# Editing a minibinder against U8 snoRNA-decapping enzyme

The target is U8 snoRNA-decapping enzyme, from Boreoeutheria.

Target sequence: MAGIRKLELEEALTLGSGWRHACHALLYAPDPGMLFGRIPLRYAVLMQMRFDGRLGFPGGFVNMQDGGLEAGLNRELTEELGEAVADFRVERADYRSSHAGPGARIVAHFYAKRLTLQQLVAVEMGAPRAKDHGLEVGPGPRTPPP

Starting binder: EDEEEVIFPLQRAALLAVQRRQFGNPPGLSAEELQALFERASGRARLTISSGRGPGIVRFVVASADQ

Computed backbone of the complex, before any changes:
Amino acid sequence: MAGIRKLELEEALTLGSGWRHACHALLYAPDPGMLFGRIPLRYAVLMQMRFDGRLGFPGGFVNMQDGGLEAGLNRELTEELGEAVADFRVERADYRSSHAGPGARIVAHFYAKRLTLQQLVAVEMGAPRAKDHGLEVGPGPRTPPP
Amino acid sequence: EDEEEVIFPLQRAALLAVQRRQFGNPPGLSAEELQALFERASGRARLTISSGRGPGIVRFVVASADQ
């Protein structure tokens, strides 16, 4: 049993000051290309890679003082992915779900932002190097990496 | 819809990745774990790495399933 509970956004926003909020974005674009020259592609999706080779989705903890969830998320995206993110904003209309994890009073909010392929490629090409991107030295509520 | 076939399984993968960061298991997902989660959830598409472009960011692609 994972202990994860889905919440409506309104409920998630009333959890109180003991809760930490994380926001993550699924950045994707339609891709008309071909895999191996013959298998049609449907979408391209951008992910962050840690220096240990494991994968995640861009985002992180947000300060509600940043004007709410979306403002905080967009700031995190700029910090993690660089200036190409400025060509779009993740907005409330992009919100998909909220989930509370077990034990740590953390709620994660997920957004899905459709981009053009040109925008997604620009983000990919402008993103910081792995040494900058893989540093997850952050606030203390996170369990240490193995 | 076609787009939902992509978003739903990737949203589930994102949730697992965040859960792993919370609990100190190796943070994030291996490429194999991510692909397995997607393939289990989608019957008409597959997820694969198209390139390891630059450090820190990778592009996955969702392709039509082979016949």

Every structure and outcome described here is a computed prediction, not a measurement.

## Variant 1

Q: After the loop edit Q22K, does the binder hold the target more or less avidly?

A: Apparently neither; predicted binding is about the same. Lysine rests against target Ile106 just as glutamine does, so the two long side chains seem interchangeable here. The starting design remains the reference.

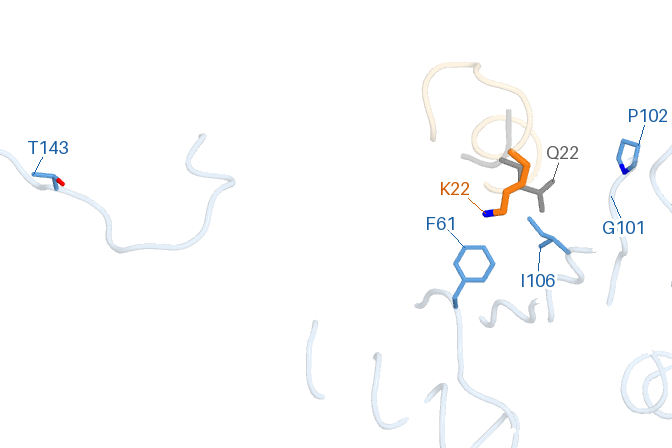
Q22K near target Ile106 and Pro102, with the old side chain gray, the new one orange and target residues blue. These views use one predicted model apiece and draw its polar contacts as dashes; the text counts only contacts that most of the models share.

## Variant 2

Q: Is the variant with I57P and V61A, both in the second strand, going to bind worse?

A: No, it is predicted to bind better. Binder Ile57 lies against target Leu46, Gln48, Leu81, Glu124 and Ala127, while proline keeps only Ala127. Alanine at 61 loosens the contact with target Leu41. These losses do not explain the gain, and neither edit is tested alone. Both enter the reference.

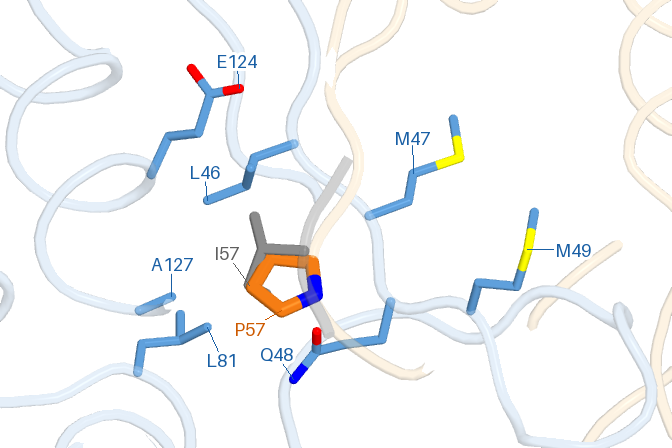
I57P among target Leu46, Gln48, Glu124 and Ala127.

## Variant 3

Q: Do the loop edits G28W and R53L make this a weaker binder?

A: Yes, much weaker in the prediction. Binder Gly28 makes a backbone hydrogen bond to target Arg54; tryptophan loses it and lies across Gln48, Arg50 and Arg54 through Gly56. Position 53 only grazes target Met49 either way. The bulky ring may disturb the loop, but either edit could be responsible.

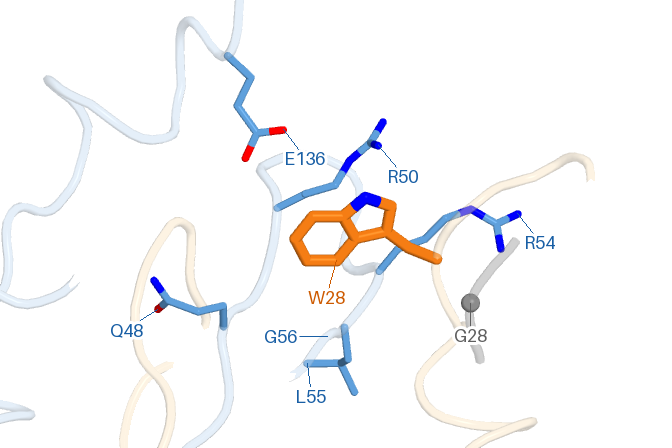
G28W beside target Gln48, Arg50, Arg54 and Leu55.

## Variant 4

Q: What is the expected effect of L10Y, in the first helix, with the loop edit S30F?

A: Binding is expected to fall sharply. Binder Leu10 nestles against target Leu26 and Val45, whereas tyrosine meets Leu26 and Phe57, and the binder shifts. Phenylalanine at 30 adds packing on target Gly53 and Arg54. Tyrosine may fit the nonpolar site poorly, though the pairing obscures the cause.

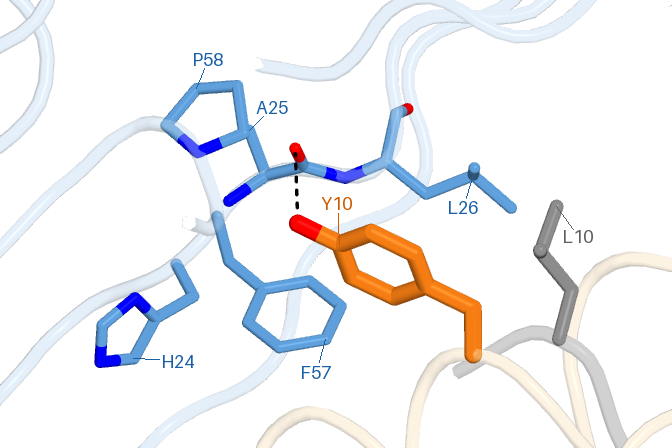
L10Y near target Leu26 and Phe57, with the old binder overlaid on the new pose.

## Variant 5

Q: After A14G in the first helix and G28N in the loop, is binding more or less avid?

A: Less avid, the prediction suggests. Binder Ala14 touches target Leu26, Phe57 and Phe110, which glycine largely gives up. Asparagine at 28 keeps the backbone bond to target Arg54 and adds packing. Glycine, which also tends to destabilize helices, is a plausible but unisolated cause.

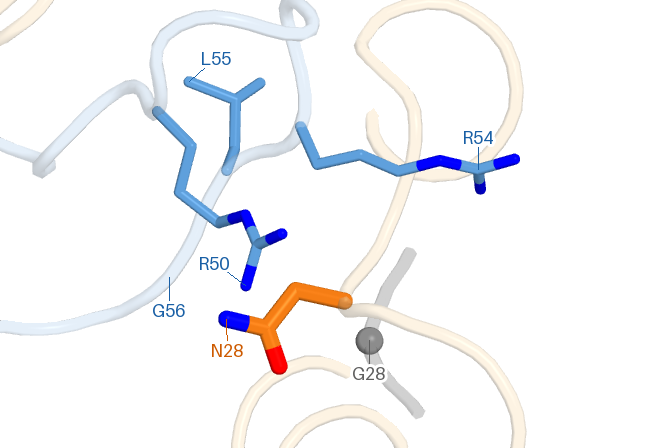
G28N beside target Arg54 and Leu55.

## Variant 6

Q: Is the variant with S50L in the first strand and P55V in the following loop going to bind worse?

A: Yes, far worse, as modelled. Binder Ser50 has no lasting target contact, and leucine merely brushes target Asp31 and Leu41. Valine at 55 meets target Phe51 as proline does. These contacts leave the drop unexplained, though proline's rigidity may help shape the loop.

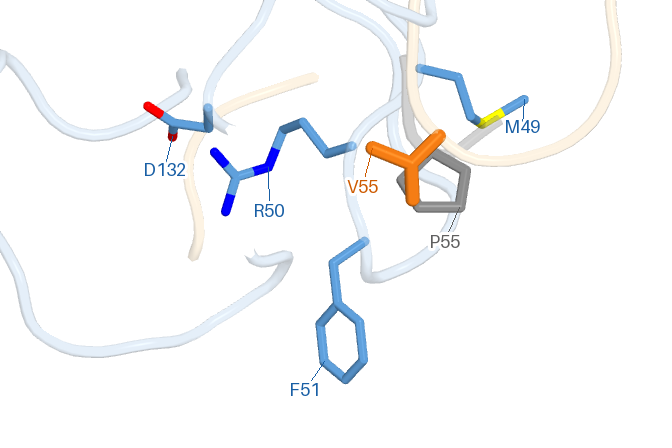
P55V next to target Phe51.

## Variant 7

Q: Does A14L, in the first helix, make this a weaker binder?

A: Yes, it is predicted to be weaker. Leucine keeps alanine's contacts with target Phe57 and Phe110 and trades Leu26 for His24. Nearby, binder Ile7 loses target Tyr43 and binder Gln11 loses target Ala112. The branched side chain may fit awkwardly among these rings.

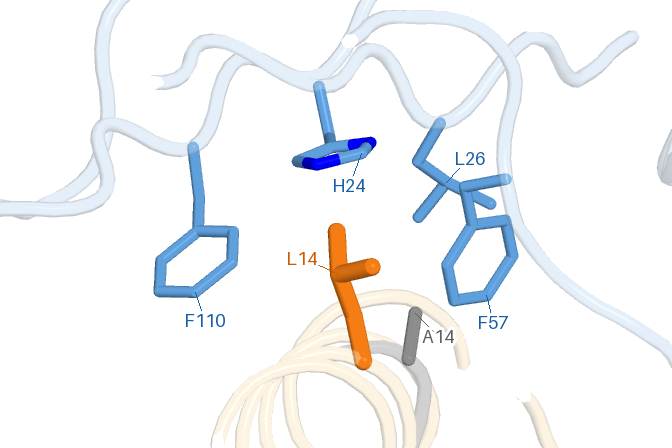
A14L among target His24, Leu26, Phe57 and Phe110.

## Variant 8

Q: What is the expected effect of A14L together with F60D in the second strand?

A: Binding is expected to diminish greatly, and no reliable bound arrangement emerges. In the reference, binder Phe60 pairs its backbone with target Val45 and covers Met47 and Leu55. Since A14L alone costs less, placing a charged aspartate on this greasy patch probably adds substantial harm.

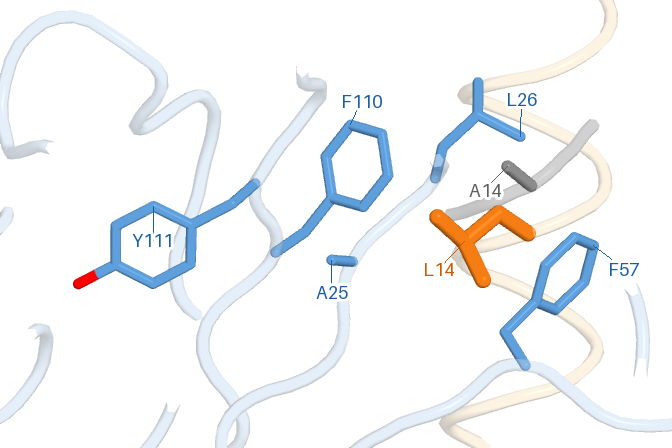
A14L near target Leu26, Phe57 and Phe110.

## Variant 9

Q: After A14F, in the first helix, does the binder hold the target more or less avidly?

A: More avidly, according to the prediction. The binder shifts, and phenylalanine gives up target Leu26 while touching His24, Phe57, Ala108 and Phe110. Because leucine does worse here, a flat ring among aromatic neighbors seems to matter more than bulk alone. A14F joins the reference.

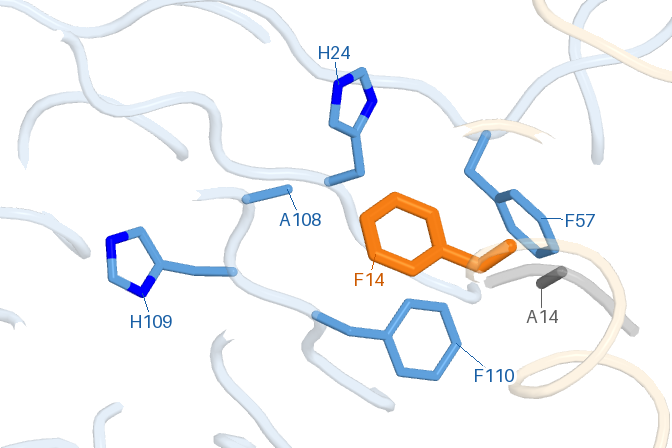
A14F among target His24, Phe57, Ala108 and Phe110, with the old binder overlaid on the new pose.

## Variant 10

Q: Is the L10A variant, edited in the first helix, going to bind worse?

A: Yes, it is predicted to be far worse. Binder Leu10 now packs against target Leu26, Val45 and Phe57, and alanine holds none of them. This single edit suggests that leucine is a central hydrophobic anchor.

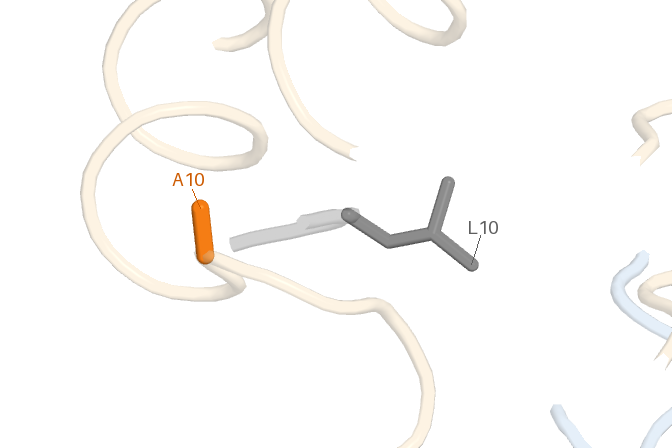
L10A, with the old binder overlaid on the new pose and no target residue near enough to draw.

## Variant 11

Q: Does E4D, early in the first helix, make this a weaker binder?

A: No, the two are roughly equivalent in the prediction. Binder Glu4 forms a salt bridge with target Arg96, which the shorter aspartate hardly reaches. That bridge appears dispensable, and the reference is unchanged.

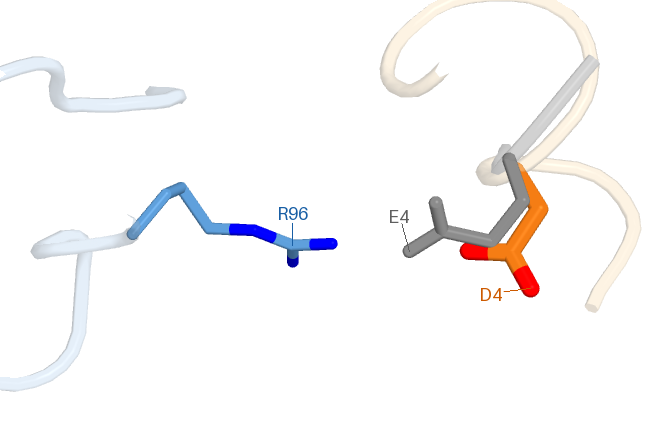
E4D beside target Arg96.

## Variant 12

Q: What is the expected effect of L10Q in the first helix with P57F in the second strand?

A: A large loss of binding is expected. Polar glutamine abandons Leu10's hydrophobic contacts, and the binder shifts. Phenylalanine at 57 engages target Leu46, Gln48, Leu81 and Ala127, where proline makes only light contact. Given L10A, losing leucine could suffice, so the effect of P57F remains unknown.

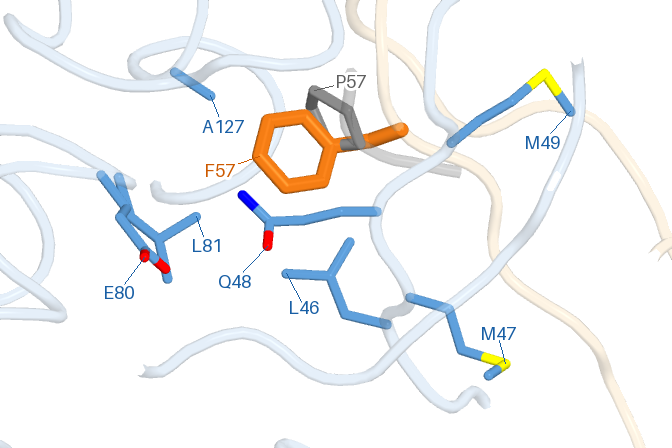
P57F among target Leu46, Gln48, Leu81 and Ala127.

## Variant 13

Q: After S51E, in the first strand, is binding more or less avid?

A: Less avid, as computed. Binder Ser51 hydrogen-bonds to target Glu124, while glutamate finds no stable partner. The lost bond and repulsion between two acids are likely reasons.

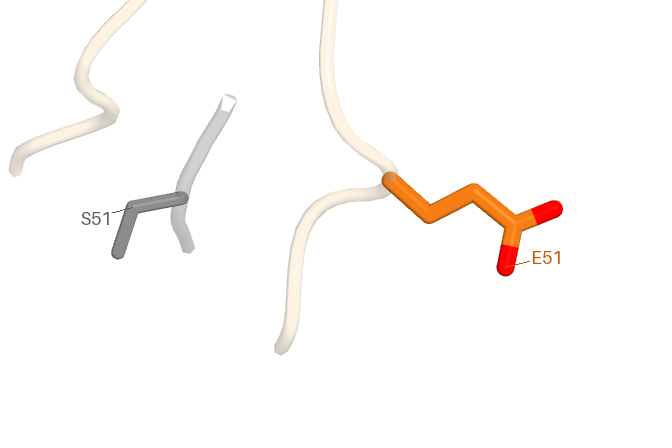
S51E, with the old binder overlaid on the new pose and no target residue near enough to draw.

## Variant 14

Q: Is the variant with E4K and Q11L, both in the first helix, going to bind worse?

A: Yes, predicted binding is much worse. Lysine forfeits the salt bridge to target Arg96. Leucine replaces binder Gln11's hydrogen bond to target Ser97 with packing on Leu26, Phe57 and Arg96, keeping Phe110, and the binder shifts. Since E4D is tolerated, the bridge alone seems insufficient explanation; the positive charge or the change at 11 may matter more.

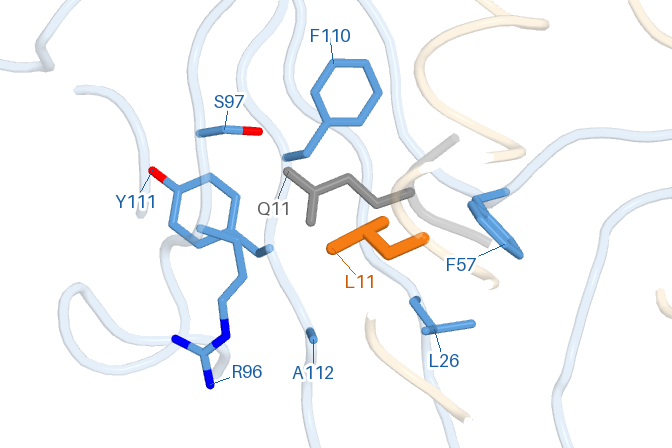
Q11L among target Leu26, Phe57, Arg96, Ser97 and Phe110.

## Variant 15

Q: Do Q11E in the first helix and Q22K in the loop make this a weaker binder?

A: Not weaker; it is predicted to be stronger. Glutamate at 11 retains glutamine's contacts with target Ser97 and Phe110 and adds a salt bridge to Arg96. Lysine at 22 loses glutamine's contact with target Gly101. Q22K alone is neutral on the starting design, so Q11E probably drives the gain. Both enter the reference.

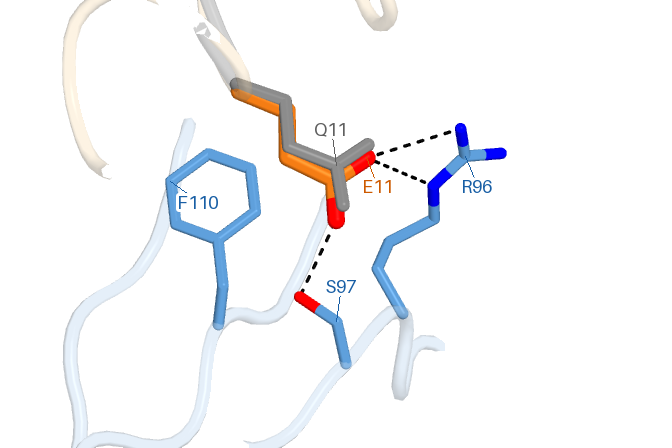
Q11E beside target Arg96, Ser97 and Phe110.

## Variant 16

Q: What is the expected effect of the loop edits K22A and G28A?

A: Little or no effect is expected. Neither lysine nor alanine at 22 holds the target. Alanine at 28 leans on target Arg50, which glycine only skims. The loop apparently has room for a methyl group, and the reference stands.

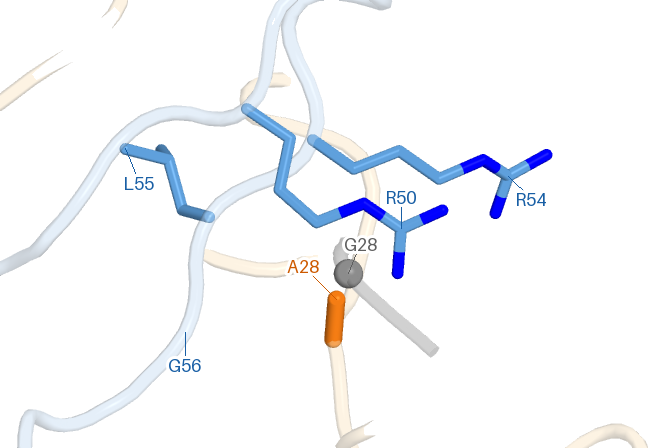
G28A near target Arg50, Arg54 and Leu55.

## What the target wants from a binder

The best design is variant 15, carrying Q11E, A14F, Q22K, I57P and V61A. It is predicted to bind far better than the start, with a confidently modelled interface.

Final binder: EDEEEVIFPLERAFLLAVQRRKFGNPPGLSAEELQALFERASGRARLTISSGRGPGPVRFAVASADQ

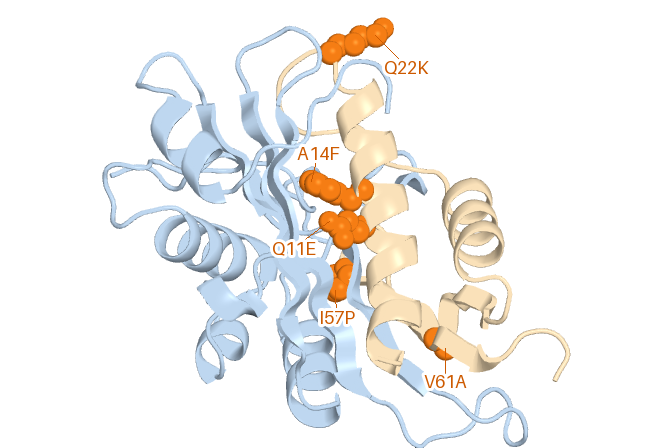
The final complex, with the target pale blue, the binder pale orange and side chains that differ from the start as orange spheres.

On the binder's first helix, the predictions favor leucine at 10 against target Leu26, Val45 and Phe57, and phenylalanine at 14 among target His24, Phe57 and Phe110. They also favor glutamate at 11, reaching target Arg96 and Ser97.

The binder's second strand pairs with the target backbone through Val58, Phe60 and Val62. The predictions favor keeping Phe60 over target Met47 and Leu55, and binder Ser51 beside target Glu124. Position 22 is permissive, 4 accepts either acid, and 28 tolerates alanine.

The predictions disfavor alanine at 10, leucine at 14, glutamate at 51 and, very probably, aspartate at 60. Tyrosine or glutamine at 10, glycine at 14 and larger residues at 28 are suspect, though tested only in pairs. Extra contacts alone do not reliably improve predicted binding; shape and charge appear to need matching to each site.